The target is the polymerase nucleotidyl transferase domain-containing protein from Microbacteriaceae.

Target sequence: MSEVIPVGEARAALTTTLRGFRSEPEDAEPVVIGSHRRPEAVLLPYAQYRALVDGRDDETADGSVQHLLPELRRLGGVIASLGRANHVADIRVFGSIARGDDHEASDVDLLVTPDRDASLFDLAQFEIDLEQLLGRPVDVVSARGLDPARDAAILAEATTL

Starting minibinder sequence: SKKELIKSAEKEYKGSKLILELFQKELGEDIEYPFSMIVLKGDKIFIYDITFEVPKEKVSSRPEKELIKEFIKKISKILELLN

In silico complex, binder last:
Amino acid sequence: MSEVIPVGEARAALTTTLRGFRSEPEDAEPVVIGSHRRPEAVLLPYAQYRALVDGRDDETADGSVQHLLPELRRLGGVIASLGRANHVADIRVFGSIARGDDHEASDVDLLVTPDRDASLFDLAQFEIDLEQLLGRPVDVVSARGLDPARDAAILAEATTL
Amino acid sequence: SKKELIKSAEKEYKGSKLILELFQKELGEDIEYPFSMIVLKGDKIFIYDITFEVPKEKVSSRPEKELIKEFIKKISKILELLN
């Protein structure tokens, strides 16, 4: 249930999905629906939808510089579902967004753990899906290439969504 | 100069096997990036080849991921048909 789900499959599972949403409205994972691996719609618990709407309204009314980390966290379930559709997990943010010094033109830097069978193709597709979702450039970095001793600063900076 | 393999990847996709091969070849002031995608579906083989040419001064620091993203965008219709 962690992929871009075709309409027929989503329809067949709808009752079970809604039961799961009722059981865990804040934690149940959204369902990404589409065709040919293209995300077209998201089915999410109503509580999560309200949090997205309320969070955006508060930030706009504030009038201050808009930082992305709170919005990324509100989208965490959708981002995780897109990650699983592309065979990546353990999604963390690092760089300017993690430090809170991002600006309008900042890229979104993500650290992920690819499955053993994942390839650069999966990371590239995940970037495409996220750029469509977020409307800005995304750079996905594999944790497999990091040395915990040499890259300790990046790992310490990285924060979960 | 000779064509060098930069990256190879395989992916299972709805009963088909996708094989991606990205190469690099220097041609004077340009670098060519031949891409080959091979789709194995049942007993059929489909091959899609694209070559990108980039002036040397414009080569990105991470060319393979960006080139794969451009490749995916160009063949999105073909990927839809494999569904």
């Amino acid at each position: 249930m962690s992929e871009v789900i075709p309409v027929g499959e989503a329809r067949a599972a709808l009752t079970t999905t809604l039961r799961g949403f009722r059981s865990e409205p804040e934690d149940a994972e959204p369902v990404v629906i589409g065709s040919h691996r293209r995300p077209e719609a998201v089915l999410l618990p109503y509580a999560q939808y309200r949090a997205l709407v309320d969070g955006r309204d508060d930030e706009t009314a504030d009038g201050s510089v808009q930082h992305l980390l709170p919005e990324l966290r509100r989208l965490g379930g959708v981002i995780a579902s897109l990650g699983r559709a592309n065979h990546v997990a353990d999604i963390r943010v690092f760089g300017s967004i993690a430090r809170g010094d991002d600006h309008e033109a900042s890229d979104v830097d993500l650290l992920v753990t690819p499955d053993r069978d994942a390839s650069l193709f999966d990371l590239a597709q995940f970037e495409i899906d996220l750029e469509q979702l977020l409307g800005r450039p995304v750079d996905v970095v594999s944790a497999r290439g990091l040395d915990p001793a040499r890259d300790a600063a990046i790992l310490a900076e990285a924060t979960t969504l | 100069s000779k064509k060098e393999l930069i990256k190879s990847a395989e992916k299972e996709y709805k009963g088909s096997k996708l094989i991606l091969e990205l190469f690099q070849k220097e041609l004077g002031e340009d670098i060519e990036y031949p891409f080959s995608m091979i789709v194995l579906k049942g007993d059929k083989i489909f091959i899609y080849d694209i070559t990108f040419e980039v002036p040397k001064e414009k080569v990105s620091s991470r060319p393979e991921k960006e080139l794969i993203k451009e490749f995916i965008k160009k063949i999105s219709k073909i990927l839809e048909l494999l569904n």

All structures here, and all gains, losses and neutral effects, are computed rather than measured.

Round 1 puts tyrosine in place of both Ala9 and Lys65 of the binder. Ala9, on the first strand, only grazes target Ser119. Lys65, on the second helix, lies against the target's Leu120, Ala124 and Glu127, forms salt bridges with Glu127 and Asp139, and hydrogen-bonds to the Val140 backbone. For this binder, the pair is predicted to hinder binding, so the starting design remains the running best. No reliable bound structure emerges. Losing the lysine's charge is a plausible cause, though this round cannot separate the mutations.

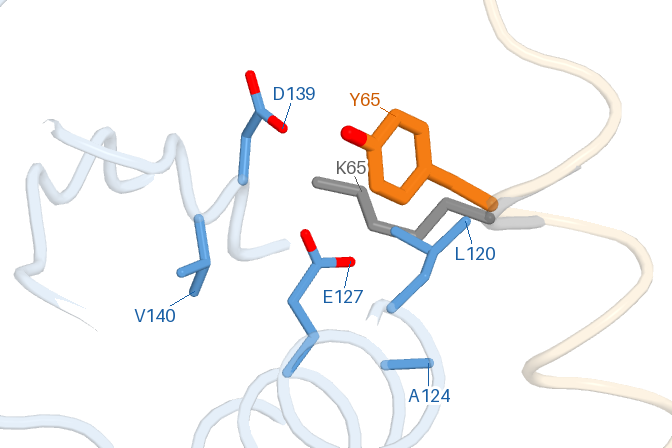
Tyrosine (orange) in place of binder Lys65 (gray), overlaid on the earlier design's pose, with target Leu120, Ala124, Glu127, Asp139 and Val140 in blue. Throughout, dashed lines are the polar contacts of just the one model drawn; a bond that most other predictions lack is treated as absent in the text.

Round 2 tries serine in place of Lys11, a first-strand binder residue that forms a salt bridge with target Asp122 and sits near the like charge of target Arg37. In this variant, the binder's modelled hold on the target is weaker, and its placement is uncertain. The bridge is probably worth more than any relief from repulsion, and lysine stays.

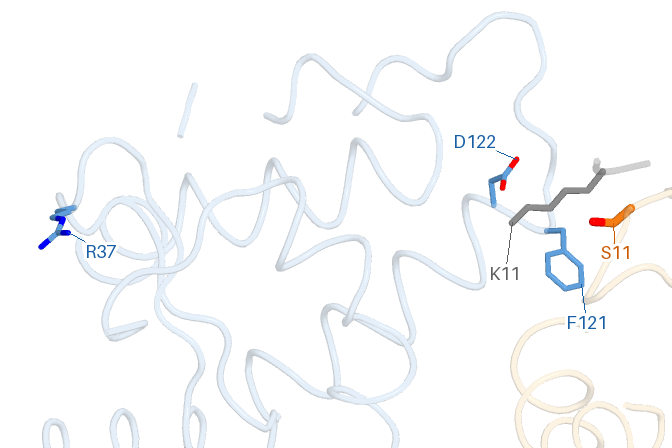
Serine in place of binder Lys11, with target Arg37, Phe121 and Asp122.

Round 3 has only tyrosine in place of binder Lys65, the partner of target Glu127 and Asp139. Against the running best, the computed outcome is negative for binding. The complex cannot be modelled with confidence, but this mutation is evidently harmful by itself, likely because a neutral ring cannot replace a positive charge between acidic side chains.

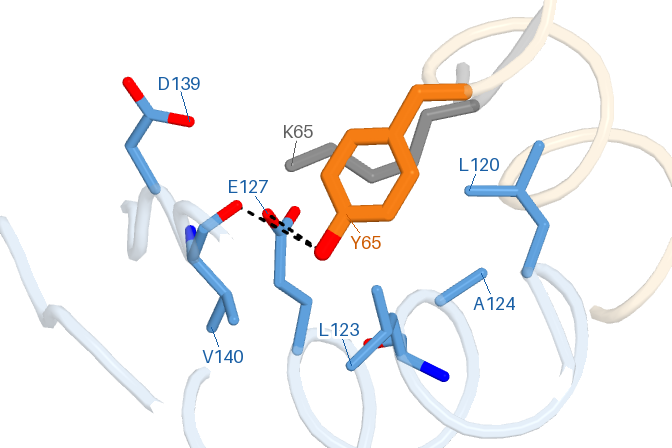
Tyrosine in place of binder Lys65, with target Leu120, Ala124, Glu127, Asp139 and Val140.

Round 4 puts asparagine in place of Ile72, which rests on target Phe121, Gln125 and Ile128 from the binder's second helix. The predicted effect on affinity is detrimental, and the mutation is dropped. There is no dependable pose to inspect, but a polar amide is presumably a poor match for this largely hydrophobic patch.

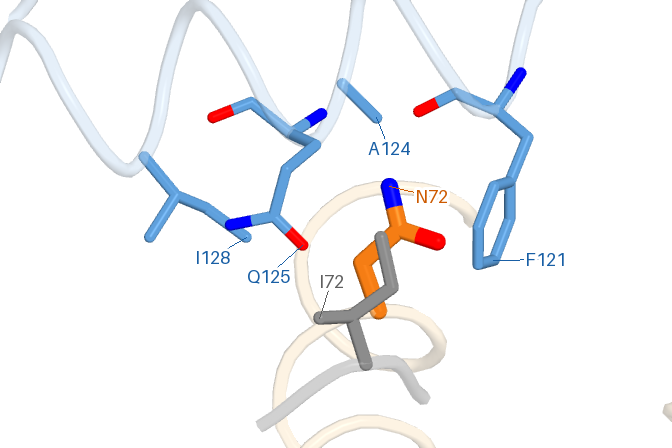
Asparagine in place of binder Ile72, overlaid on the earlier pose, with target Phe121, Ala124, Gln125 and Ile128.

Round 5 tests methionine in place of binder Lys69. This second-helix lysine contacts the target's Ala124, Glu127 and Ile128 and forms salt bridges with Glu127 and Glu131. Methionine is expected to hinder binding and is not kept. The variant has no well-defined placement. Methionine offers a similarly long, flexible chain, which suggests that the missing charge is what matters.

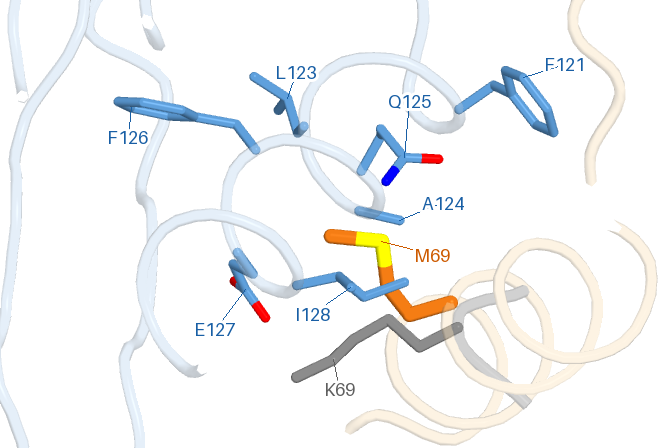
Methionine in place of binder Lys69, overlaid on the earlier pose, with target residues including Ala124, Glu127 and Ile128.

Round 6 puts tryptophan in place of binder Lys65, at its contacts with target Glu127, Asp139 and Val140. The variant's predicted grip is weaker than that of the running best, and its binding geometry is unresolved. As with tyrosine, aromatic surface seems unable to make up for the lysine's polar interactions.

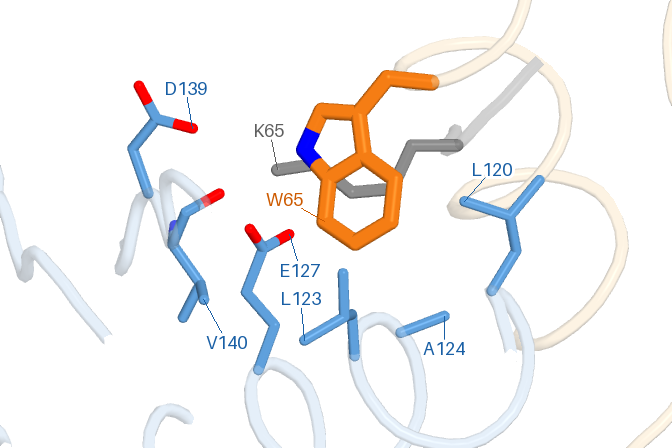
Tryptophan in place of binder Lys65, with target Leu120, Ala124, Glu127, Asp139 and Val140.

Round 7 tries leucine in place of binder Ile72, the residue against target Phe121, Gln125 and Ile128. The computed outcome is strongly positive for binding, and this variant becomes the running best. Leu72 contacts target Ala124, Gln125 and Ile128. Elsewhere, binder Tyr13 gains a hydrogen bond to target His36, and binder Lys14 settles against the same histidine. Leucine keeps the hydrophobic character but branches farther from the backbone, which may suit the binder's helix and seat it better against the target's.

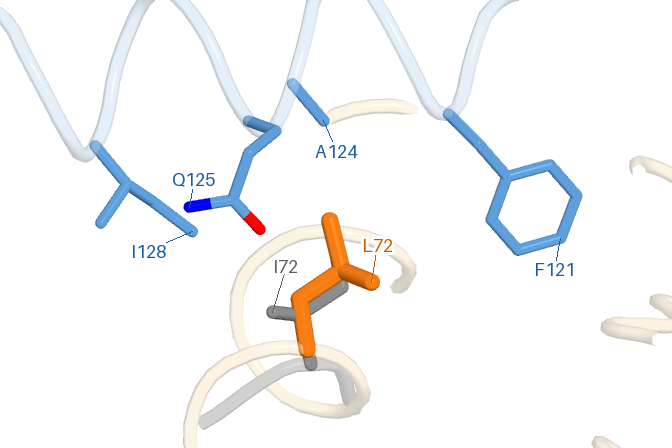
Leucine in place of binder Ile72, with target Phe121, Ala124, Gln125 and Ile128.

Round 8 combines histidine in place of binder Phe46 with isoleucine in place of binder Leu72. Phe46, on the fourth strand, has no lasting contact with the target, while Leu72 meets target Ala124, Gln125 and Ile128. The expected effect on affinity is highly detrimental, and neither mutation is kept. No trustworthy pose results. Undoing the leucine could explain much of the loss, leaving the histidine's share unknown.

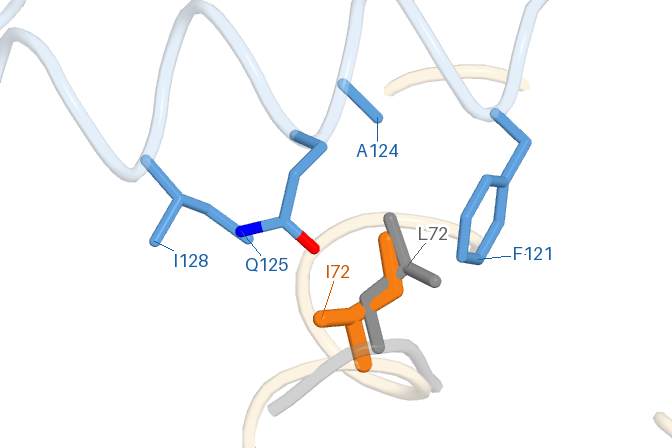
Isoleucine in place of binder Leu72, with target Phe121, Ala124, Gln125 and Ile128.

Round 9 puts alanine in place of binder Lys65, whose side chain reaches target Glu127, Asp139 and Val140. For this binder, alanine is predicted to hinder binding severely, so lysine stays. The bound arrangement is again uncertain. Since a small residue loses ground as the aromatics do, crowding alone is an unlikely explanation, and the position appears to need the lysine's charge and reach.

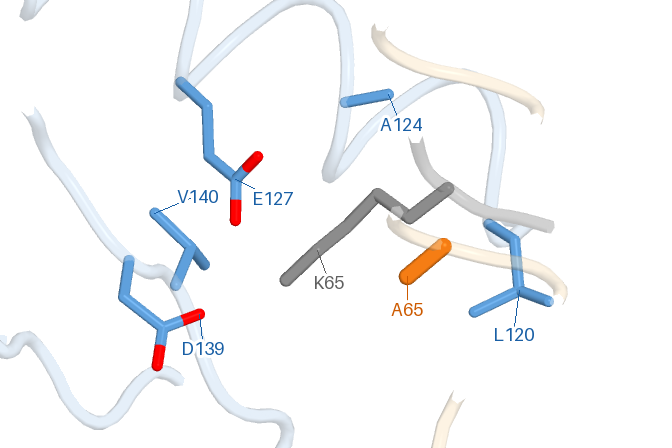
Alanine in place of binder Lys65, with target Leu120, Ala124, Glu127, Asp139 and Val140.

Round 10 tests aspartate in place of Glu12, a first-strand binder residue with no consistent target contact. The modelled hold is essentially unchanged, and the running best keeps glutamate. Aspartate makes no lasting contact either, so shortening this acidic side chain probably matters little to the interface.

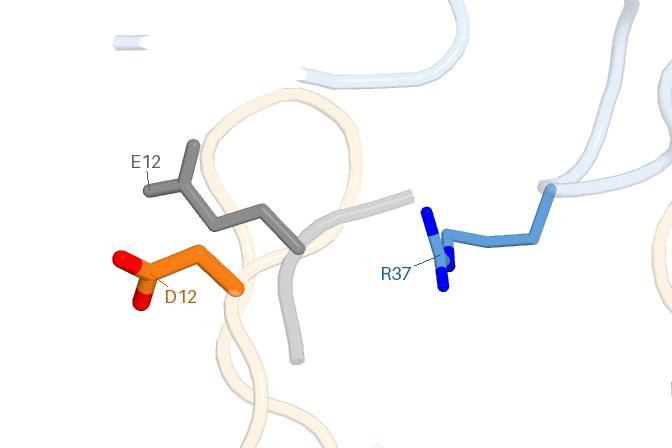
Aspartate in place of binder Glu12, with target Arg37.

Round 11 pairs arginine in place of binder Lys11 with lysine in place of binder Leu20. Lys11 bridges to target Asp122 near target Arg37, and Leu20, on the second strand, leans on target Phe121. Compared with the running best, the computed outcome is strongly negative for binding, and the pair is dropped. No credible pose is available. Arginine preserves a charge whereas the new lysine brings one into a hydrophobic contact, making position 20 the likelier cause, although neither mutation is isolated.

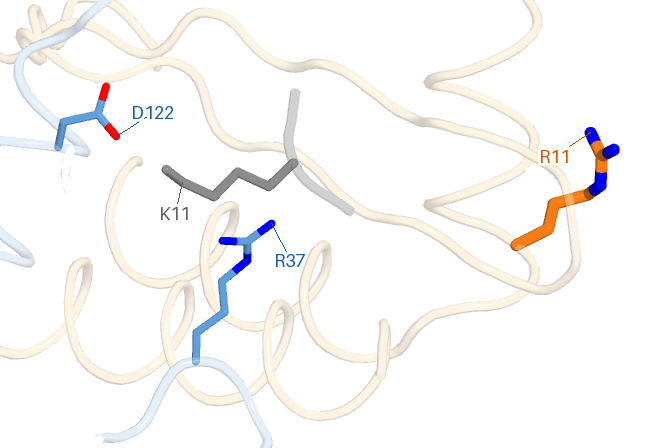
Arginine in place of binder Lys11, overlaid on the earlier pose, with target Arg37 and Asp122.

Round 12 puts alanine in place of Ile68, which touches target Leu120, Phe121 and Ala124 from the binder's second helix. The predicted effect on affinity is beneficial, and Ala68 joins Leu72 in the running best. Alanine still reaches target Leu120 and Phe121. Binder Leu72 gains contact with that phenylalanine, while binder Ala9 loses it. A smaller side chain may give the neighboring hydrophobic residues room to settle.

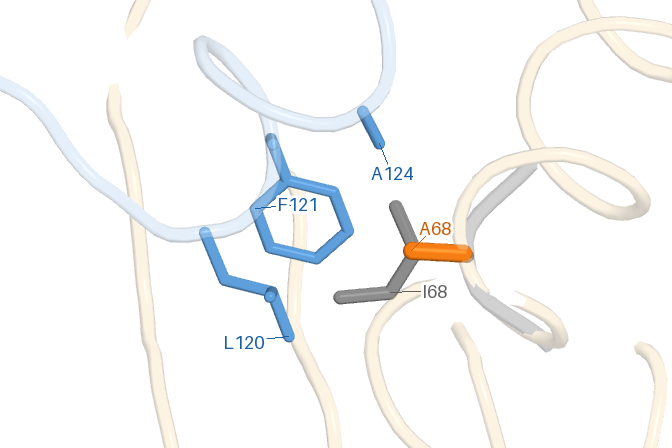
Alanine in place of binder Ile68, with target Leu120, Phe121 and Ala124.

Round 13 has serine in place of Lys7 and arginine in place of Lys11, both on the binder's first strand. Lys7 only brushes target Leu120 and Phe121, while Lys11 lies against target Arg37 and bridges to target Asp122. Together, the mutations are predicted to help binding, and both are carried forward. Ser7 hydrogen-bonds to the backbone of target Leu120, and Arg11 keeps the lysine's contacts despite the like charge of Arg37. Binder Ala68 no longer touches target Phe121. The added hydrogen bond may contribute, but the gain cannot be assigned to either mutation alone.

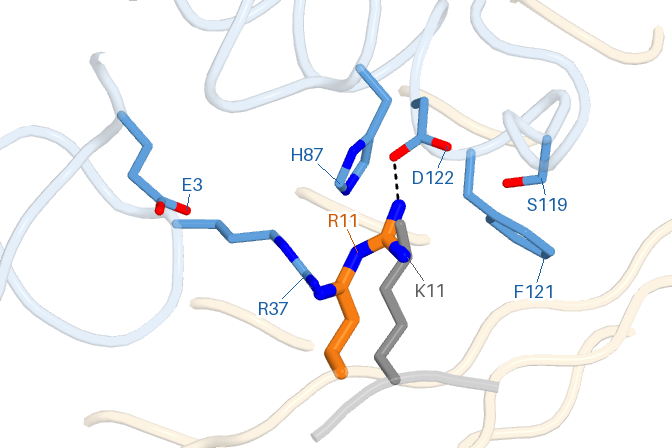
Arginine in place of binder Lys11, with target residues including Arg37, Phe121 and Asp122.

Round 14 tries tyrosine in place of binder Leu20, which sits against target Phe121. In the tyrosine variant, the predicted hold is much weaker, so leucine stays. The ring contacts target Leu120 as well as Phe121. Binder Glu64 also gains contact with Leu120, and binder Asn83 touches and hydrogen-bonds to target His36, but binder Ser7 loses its bond to the Leu120 backbone. The bulkier, more polar side chain may shift the binder unfavorably, though the contacts do not fully explain so large a loss.

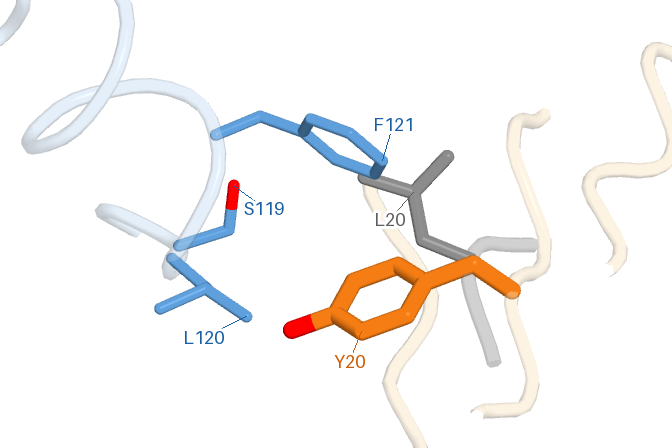
Tyrosine in place of binder Leu20, with the old binder overlaid on the new pose beside target Ser119, Leu120 and Phe121.

Round 15 puts leucine in place of Glu21, a second-strand binder residue that just skims target Phe121. The computed outcome is about flat for binding, and the running best is unchanged. Leucine makes the same marginal contact, probably too slight for its hydrophobicity to count.

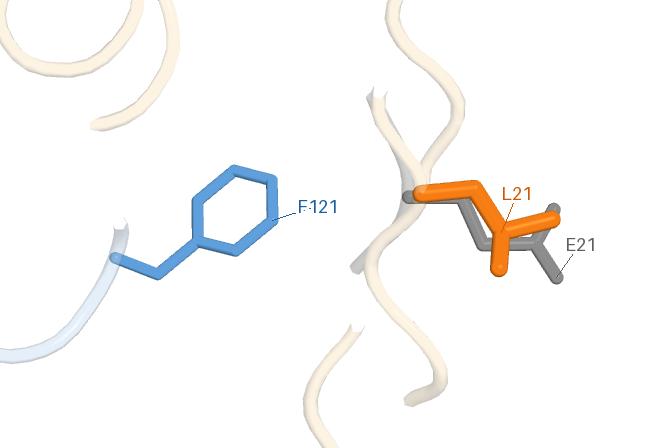
Leucine in place of binder Glu21, with target Phe121.

The best design overall comes from round 13 and is predicted to bind far better than the start, with a confidently modelled interface. It carries serine in place of Lys7, arginine in place of Lys11, alanine in place of Ile68 and leucine in place of Ile72.

Final sequence: SKKELISSAEREYKGSKLILELFQKELGEDIEYPFSMIVLKGDKIFIYDITFEVPKEKVSSRPEKELAKEFLKKISKILELLN

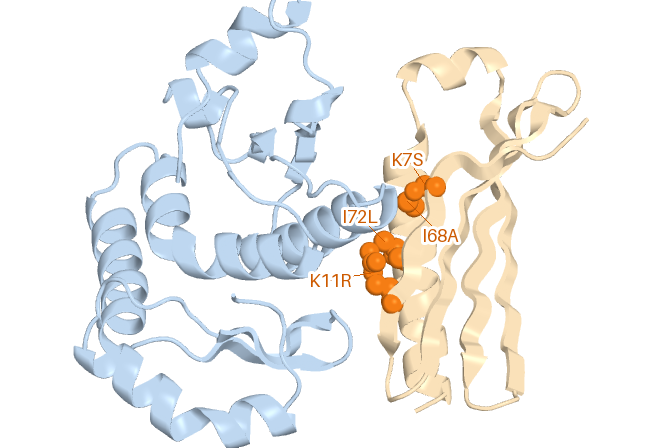
The whole final complex, with the target pale blue, the binder pale orange and side chains that differ from the start as orange spheres.

The predictions favor a binder that covers the target's hydrophobic Leu120, Phe121, Ala124 and Ile128 and meets the nearby acidic residues with positive charges. On the binder's second helix, that means leucine at 72, a small alanine at 68, lysine at 65 for target Glu127, Asp139 and the Val140 backbone, and lysine at 69 for target Glu127 and Glu131. Binder Leu20 helps surround target Phe121, along with binder Ala9, Leu22, Phe35 and Phe71.

On the binder's first strand, Ser7 and Arg11 are favored as a pair, engaging the target's Leu120 backbone and Asp122. The model also places binder Tyr13 and Lys14 against target His36, and binder Ser76 and Glu80 at target Arg38, though no round tests these positions. The predictions argue against uncharged replacements at binder positions 11, 65 and 69, asparagine or isoleucine at 72, and lysine or tyrosine at 20, with the lysine seen only alongside another mutation.